Shaping an antibody Fv against the RQC P-site tRNA stabilizing factor

The surface our antibody covers combines a loop rich in lysine and arginine, the helix that follows it, and nearby strands with hydrophobic side chains and a few acidic neighbours. It belongs to the RQC P-site tRNA stabilizing factor of a Clostridiales bacterium.

Target sequence: MRIDKFLKVSRIIKRRTIANEAADNGRISVNGKVVKPSYDIKINDIVEIKFGDQTSKFKITAIPTKQSVRTDEVAEMID

Starting Fv: VH: QVQLVQSGAELKKPGSSVKVSCKASGYDYVLLMTNWVKQAPGQGLEWIGRININNGKTHYNQDFKDKATLTVDKSTNTAYMELSSLRSEDTAVYYCARSDIIAIDDWGQGTLVTVSS VL: DIQMTQSPSTLSASVGDRVTITCKASENTKSFLSWYQQKPGKAPKLLIYGASNLDTGVPSRFSGSGSGTDFTLTISSLQPDDFATYYCGQRSNNPFTFGQGTKVEVK

Every structure here comes from a model, and every effect on binding is predicted from those modelled interfaces, not measured. Numbering runs sequentially along each chain, without an antibody numbering scheme. Antibody residues are marked heavy or light, and unmarked residues are the target's.

At the start, heavy Ile101 rests on Ile13 and Ile49, and heavy Ile102 on Ile18 and Phe51. Salt bridges join heavy Asp105 to Lys14, heavy Lys57 to Asp79, and light Lys30 to Asp53. We build each candidate on the best design so far, called the template, and compare the two.

1. Heavy D28T + light N93G + light F96Y scores about level with the template. Light Gly93 has no side chain to keep the asparagine's hydrogen bond to Asp53, and light Tyr96 only brushes Gln54, where phenylalanine packed. Heavy position 28 stays peripheral. The antibody shifts, bringing heavy Tyr29 onto Ile13 and Lys14, which may offset the losses. The template stays.

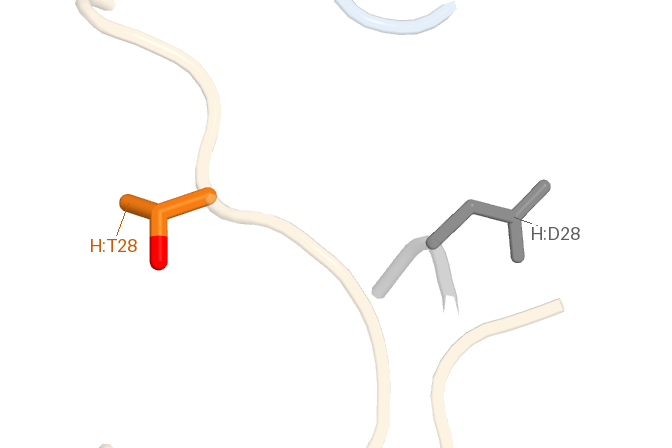
Heavy D28T, with the old binder laid onto the new pose, the old side chain gray and the new one orange; target residues, blue in these close-ups, are too distant to appear here. Each close-up shows one of several predicted models, with close polar atoms joined by dashes; the text goes by what most predictions agree on, which may be fewer bonds.

2. Heavy D28G + heavy K57R + light S92H is expected to make little difference. Heavy Arg57 keeps the lysine's charge but loses its salt bridge to Asp79. Light His92 trades a backbone hydrogen bond with Asp53 for a hydrogen bond to Arg27, while heavy Gly28 remains marginal. In the shifted pose, heavy Met33 meets Phe51 as heavy Ile102 and light Phe32 leave it. We keep the template.

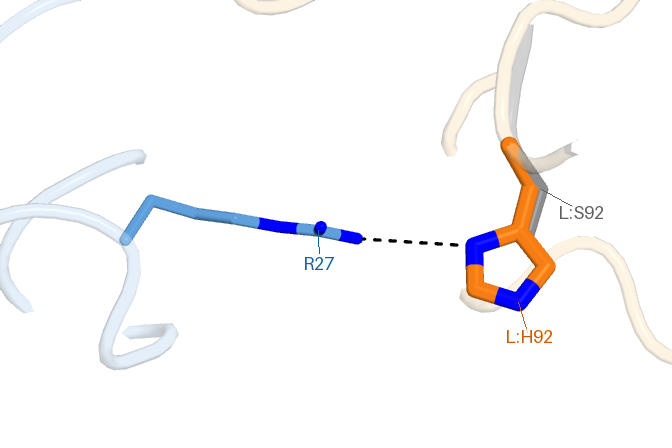
Light S92H with target Arg27, the old binder laid onto the new pose.

3. Light N53Y + light D55E + light N93S scores above the template. Light Asn53 hardly reached Ile18, whereas the tyrosine lays its ring against Thr17 and Ile18 on the helix. Light Glu55, one carbon longer than aspartate, forms a new salt bridge with Arg15. Light Ser93 still touches Asp53, without the earlier hydrogen bond. Extra reach is a plausible reason for the gain, and all three mutations carry forward.

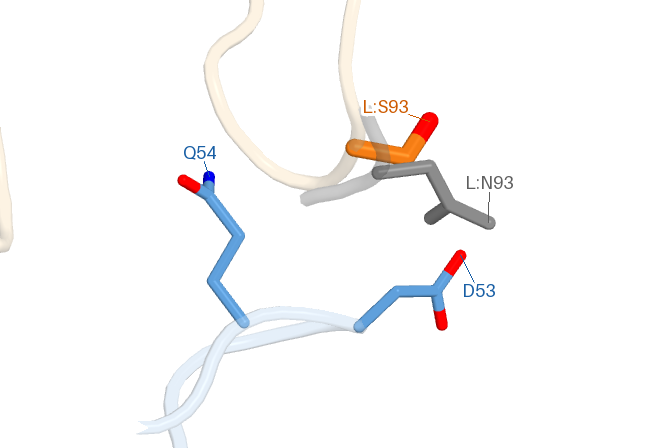
Light N93S with target Asp53 and Gln54.

4. Heavy Y29F + heavy L31D + heavy N54Y is expected to help greatly. None of the old side chains had a steady target contact. Now heavy Phe29 lies along Ser68, Val69 and Arg70, and heavy Asp31 pairs with both Arg11 and Lys14, a natural match for this basic loop. Heavy Tyr54 covers Thr71 and Asp72 and hydrogen-bonds to the Thr71 backbone. Elsewhere, heavy Ile101 gains a backbone hydrogen bond with Ile12, though heavy Asp100 loses a salt bridge to Arg15. We cannot divide the credit, and the whole set enters the template.

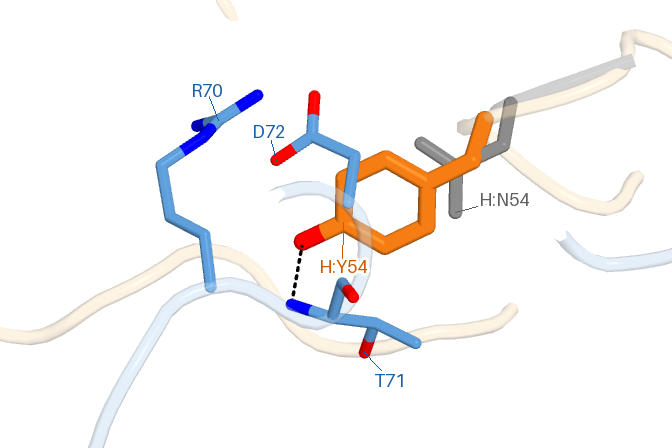
Heavy N54Y with target Arg70, Thr71 and Asp72.

5. With heavy N52S + light K30I + light E55R, the candidate scores below the template. Light Arg55 puts a positive charge beside Arg15, where glutamate made a salt bridge, so repulsion is a likely cost. Light Ile30 gives up the lysine's contacts with Gly52 and Asp53, and heavy Ser52 loses only a faint touch on Met77. We set these mutations aside.

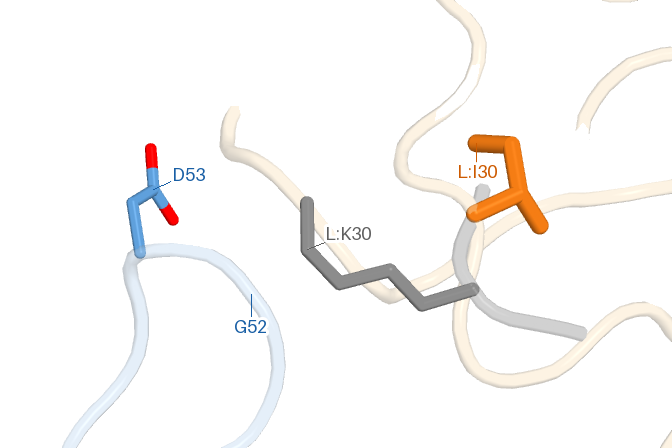
Light K30I with target Gly52 and Asp53.

6. Heavy L32N + light F32L + light N94Y is expected to hurt. Heavy Leu32 packed against Thr71 and Met77, while the polar asparagine instead bonds to the Asp79 backbone. Light Leu32 keeps Phe51 but loses Gly52, and light Tyr94 swaps a hydrogen bond with Gln54 for contacts with Asp53. The pose moves, breaking the links from heavy Asp31 to Arg11 and heavy Tyr54 to the Thr71 backbone, which may explain the drop. The template stands.

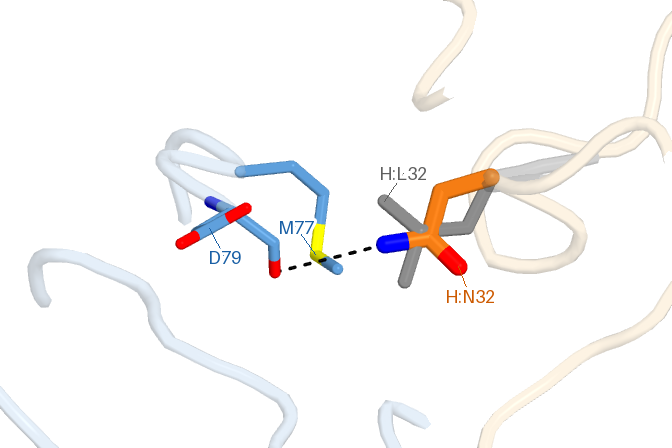
Heavy L32N with target Met77 and Asp79, the old binder laid onto the new pose.

7. Heavy I101L + heavy I102L + heavy A103I is expected to help. Heavy Leu101 keeps the backbone bond to Ile12 and still packs among Ile12, Ile49, Phe51 and Ser56. Heavy Leu102 retains Phe51 but leaves Ile18, and both leucines lose Ile13. Heavy Ile103 lies against Arg15, which alanine scarcely reached. An arginine's carbon stem can support hydrophobic packing, but with losses alongside that gain, the contacts only partly explain the result. This becomes the template.

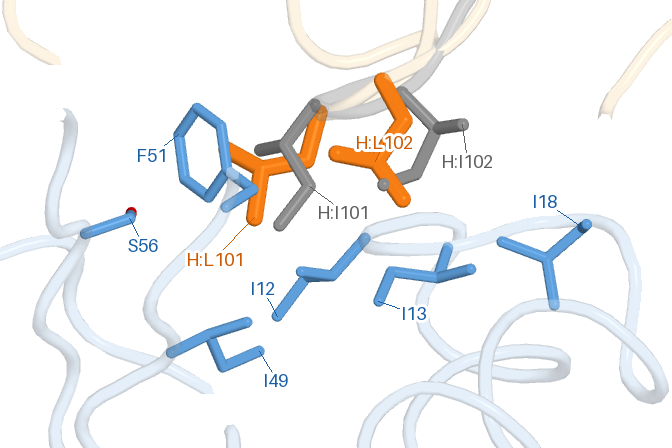
Heavy I101L + heavy I102L with target Ile12, Ile13, Ile18, Ile49, Phe51 and Ser56.

8. Next, heavy V30E + light K30G + light S92V scores above the template. Heavy Glu30 packs and forms a salt bridge with Arg70, which valine only grazed. By now light Lys30 merely skims Arg27, so glycine sacrifices little. Light Val92 makes its backbone hydrogen bond with Gly52 in place of Asp53. Elsewhere, heavy Asn55 bonds to the Met77 backbone and heavy Ile103 reaches Ile18. The new charge pair may well contribute, and we adopt all three.

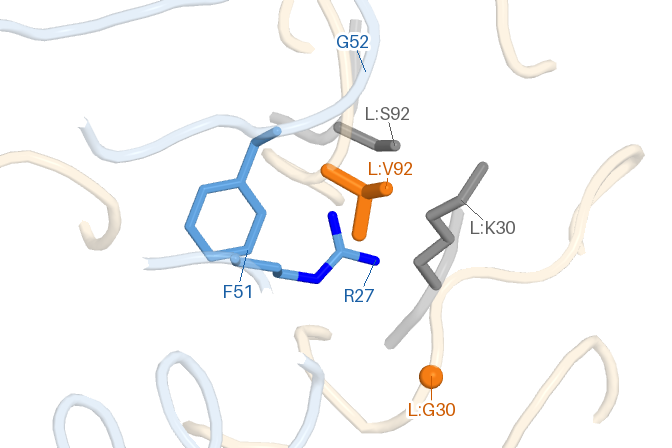
Light S92V + light K30G with target Arg27, Phe51 and Gly52.

9. Heavy R50L + heavy D100N + light S93N scores far below the template. Heavy Asp100 sat against Ile12, Ile13 and Lys14 and bonded to the Lys14 backbone. Asparagine moves that bond to Ile13, loses Ile12, and removes a negative charge beside a positive loop, probably a poor exchange. Heavy Leu50 drops weak contacts with Gln54 and Ser56, while light Asn93 gains a bond to the Asp53 backbone. Nothing carries forward.

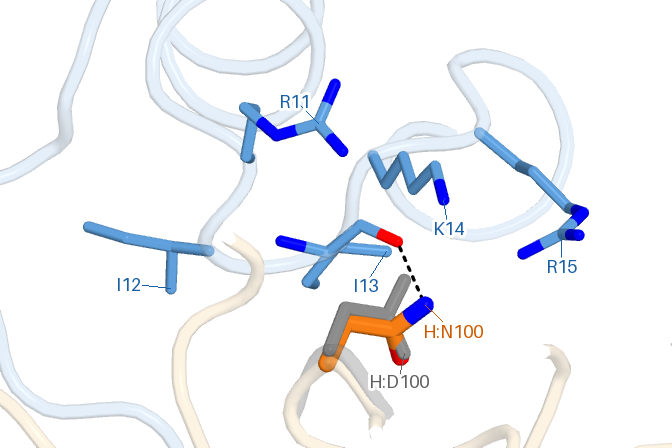
Heavy D100N with the target loop from Arg11 to Arg15.

10. Heavy H59N + heavy L101R + light F32Y is expected to hurt badly. Heavy Arg101 finds hydrogen bonds to Ser56 and the Gln54 backbone but abandons Ile13 and Ile49, and a charge likely suits that greasy patch poorly. Light Tyr32 adds bonds to Asn25 and the Ala22 backbone while losing packing on Glu21 and Ala22. Heavy position 59 just brushes Gln54 either way. New hydrogen bonds do not rescue this candidate, and the template remains.

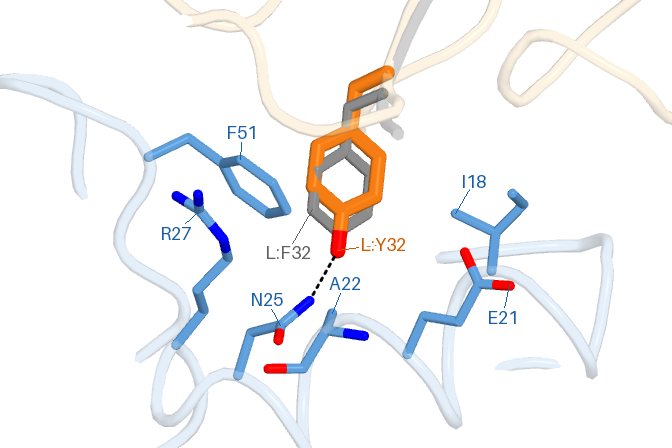
Light F32Y with target Ile18, Glu21, Ala22, Asn25, Arg27 and Phe51.

11. Heavy Y54F + heavy L101H + heavy D105R falls far below the template. No reliable pose emerges, so we can reason only from the old contacts. Heavy Phe54 lacks the hydroxyl that probably bonded to the Thr71 backbone, and heavy His101 is more polar than the leucine that met Ile12, Ile13 and Ile49. Heavy Arg105 reverses a charge that paired with Lys14 and Arg15. Any of these could matter, and we keep none.

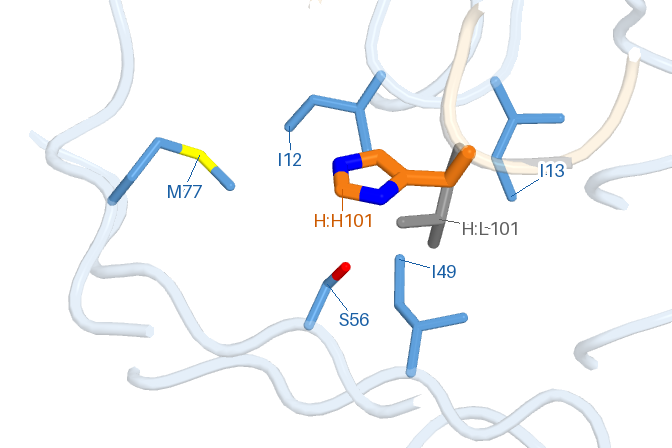
Heavy L101H with target Ile12, Ile13, Ile49, Ser56 and Met77.

12. For heavy D100G + heavy L101E + light S93G, the score lies well below the template's. Heavy Gly100 loses the aspartate's packing and its bond to the Lys14 backbone. Heavy Glu101 keeps Ile12 and Ile13 and bonds to Ser56, but leaves Ile49. Light Gly93 forfeits only slight contacts. An acid at heavy 101 apparently cannot stand in for one at heavy 100, perhaps because it faces hydrophobic residues. The template is unchanged.

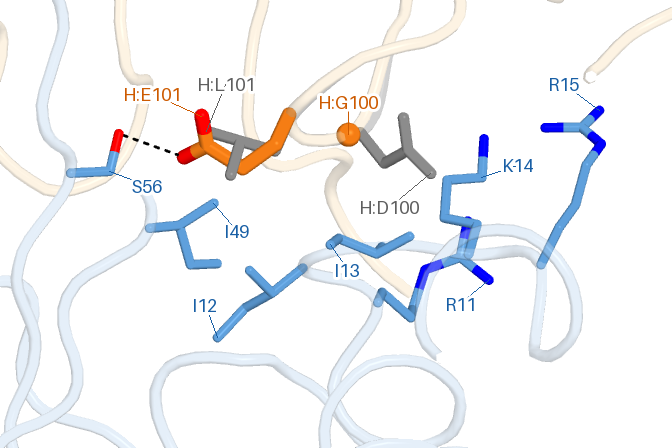
Heavy L101E + heavy D100G with target Arg11 to Arg15, Ile49 and Ser56.

13. Heavy R50K + heavy L101G + light Y49F is expected to hurt severely. Heavy Lys50 gains a hydrogen bond to Gln54, and light Phe49 packs on Arg15 and Ile18 just as tyrosine did. Heavy Gly101 preserves the backbone bond with Ile12 but loses all the leucine's packing. That missing side chain is the likeliest cause, although the bond from heavy Asn55 to Met77 also disappears. We stay with the template.

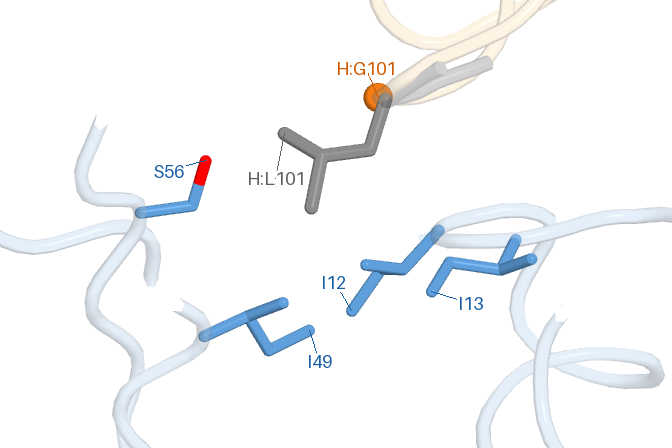
Heavy L101G with target Ile12, Ile13, Ile49 and Ser56.

14. Heavy N55F + light F32K + light V92F scores far lower than the template. The model cannot place this antibody with confidence, so our explanations are tentative. Heavy Phe55 has no polar side chain to bond with the Met77 backbone. Light Lys32 replaces a ring that spanned Ile18, Glu21, Ala22, Arg27 and Phe51 with a flexible, charged chain. Light Phe92 adds bulk where valine's backbone met Gly52. We discard the set.

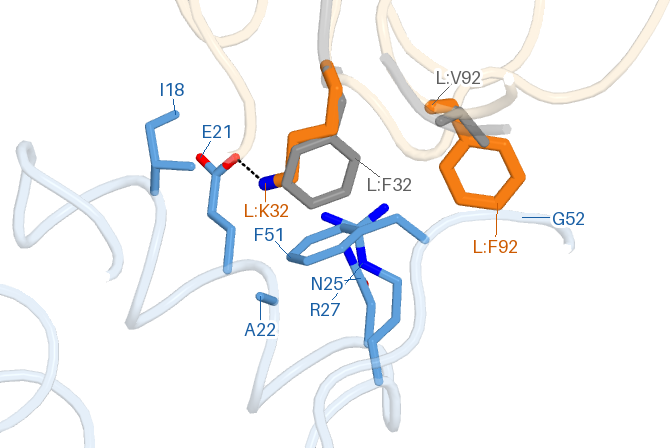
Light F32K + light V92F with target Ile18, Glu21, Ala22, Asn25, Arg27, Phe51 and Gly52.

15. Heavy L32F + heavy D100E + light F32W is expected to hurt considerably. Each side chain grows, and the pose shifts. Heavy Phe32 leaves Ile12 and Met77 for Lys14, and light Trp32 loses Ala22 and Arg27. Heavy Glu100 bonds to the backbones of Lys14 and Arg15 but leaves Ile12. Heavy Asp31 parts from Arg11, and heavy Tyr54 from Thr71, suggesting that added bulk upsets the wider fit. The template holds.

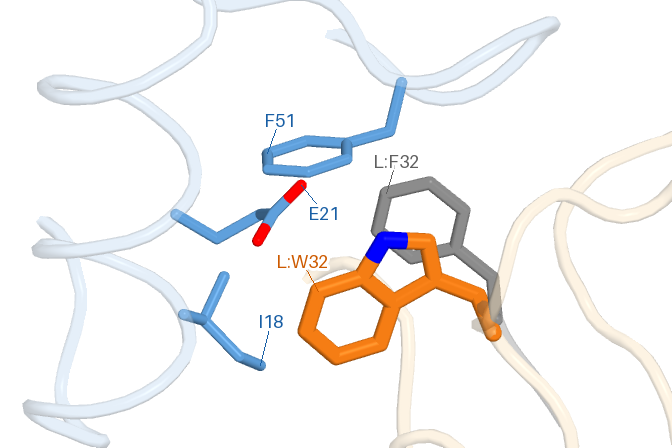
Light F32W with target Ile18, Glu21 and Phe51, the old binder laid onto the new pose.

16. With heavy L32Q + heavy N52F + heavy I103L, we land far below the template. Heavy Gln32 bonds to Lys14 instead of packing on Ile12 and Met77, while heavy Asp31 loses its salt bridge to that lysine. Heavy Phe52 finds no steady partner where asparagine grazed Met77, and heavy Leu103 keeps Arg15 but loses Ile18. Heavy Tyr54 again leaves Thr71, so the damage seems to spread beyond the mutated sites. None is retained.

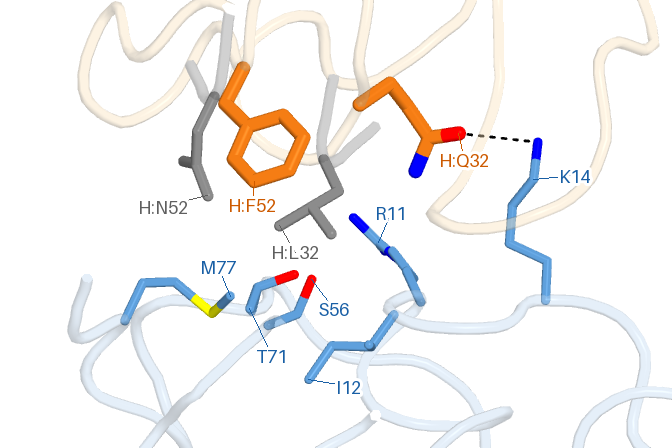
Heavy L32Q + heavy N52F with target Arg11, Ile12, Lys14, Ser56, Thr71 and Met77.

17. Heavy R50N + heavy D100N + heavy L102I scores well below the template. Heavy Asn50 gains a hydrogen bond to Gln54, and heavy Ile102 adds Ile13 and Ile18 to its Phe51 contact. Heavy Asn100, however, loses the aspartate's hold on the basic loop and only brushes Lys14. Heavy Tyr54 and heavy Asn55 also lose their bonds to the target backbone. Removing the acid is a plausible cause, though both candidates with heavy D100N also replace heavy Arg50. We keep the template.

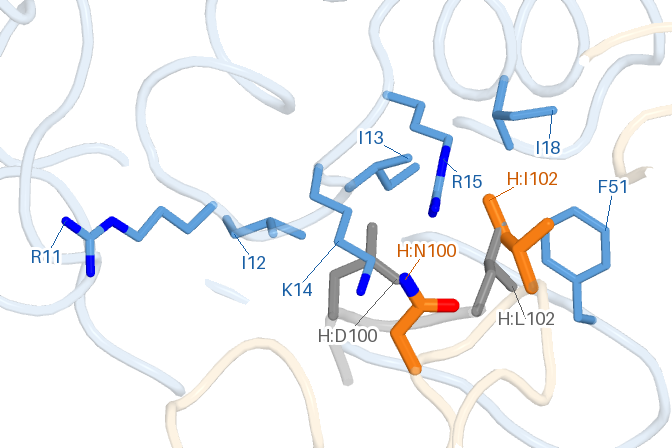
Heavy D100N + heavy L102I with target Arg11 to Arg15, Ile18 and Phe51.

The best design overall is candidate 8, which accumulates the mutations of candidates 3, 4, 7 and 8. It scores far above the start, with a confidently predicted interface.

Final Fv: VH: QVQLVQSGAELKKPGSSVKVSCKASGYDFEDLMTNWVKQAPGQGLEWIGRINIYNGKTHYNQDFKDKATLTVDKSTNTAYMELSSLRSEDTAVYYCARSDLLIIDDWGQGTLVTVSS VL: DIQMTQSPSTLSASVGDRVTITCKASENTGSFLSWYQQKPGKAPKLLIYGASYLETGVPSRFSGSGSGTDFTLTISSLQPDDFATYYCGQRVSNPFTFGQGTKVEVK

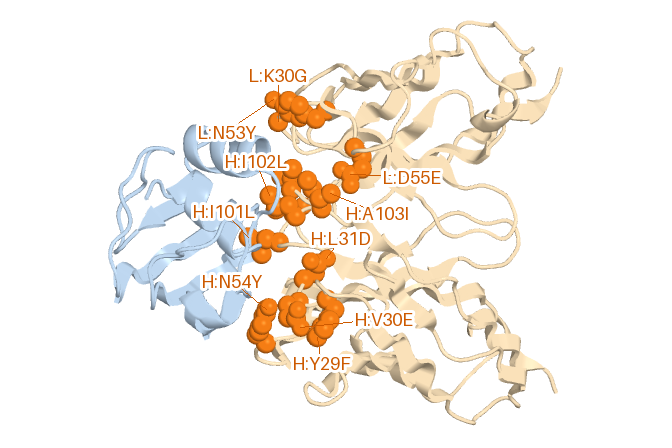
The whole final complex, with the target pale blue, the binder pale orange, and side chains that differ from the start as orange spheres.

So what does this target want? Because mutations came in groups, our picture of single positions is an inference. The predictions favor acids around its basic residues: heavy Asp28 and Asp31 at Arg11, heavy Asp31 and Asp105 at Lys14, heavy Asp105 and light Glu55 at Arg15, and heavy Glu30 at Arg70. They also favor aspartate at heavy 100, close against the Lys14 backbone.

For packing, they favor medium-sized aliphatic side chains: heavy Leu101 on Ile12, Ile13 and Ile49, heavy Leu102 on Phe51, heavy Ile103 on Arg15 and Ile18, and heavy Leu32 on Ile12 and Met77. Rings at light 32, 49 and 53 cover the helix, with phenylalanine preferred at light 32. Heavy Tyr54 and Asn55 supply polar groups for the backbones of Thr71 and Met77.

The predictions argue against positive charges facing Lys14 or Arg15, against polar or missing side chains at heavy 101, and against changing the size or polarity of position 32 in either chain. Above all, they favor keeping hydrophobic packing and matched charges over trading them for an extra hydrogen bond.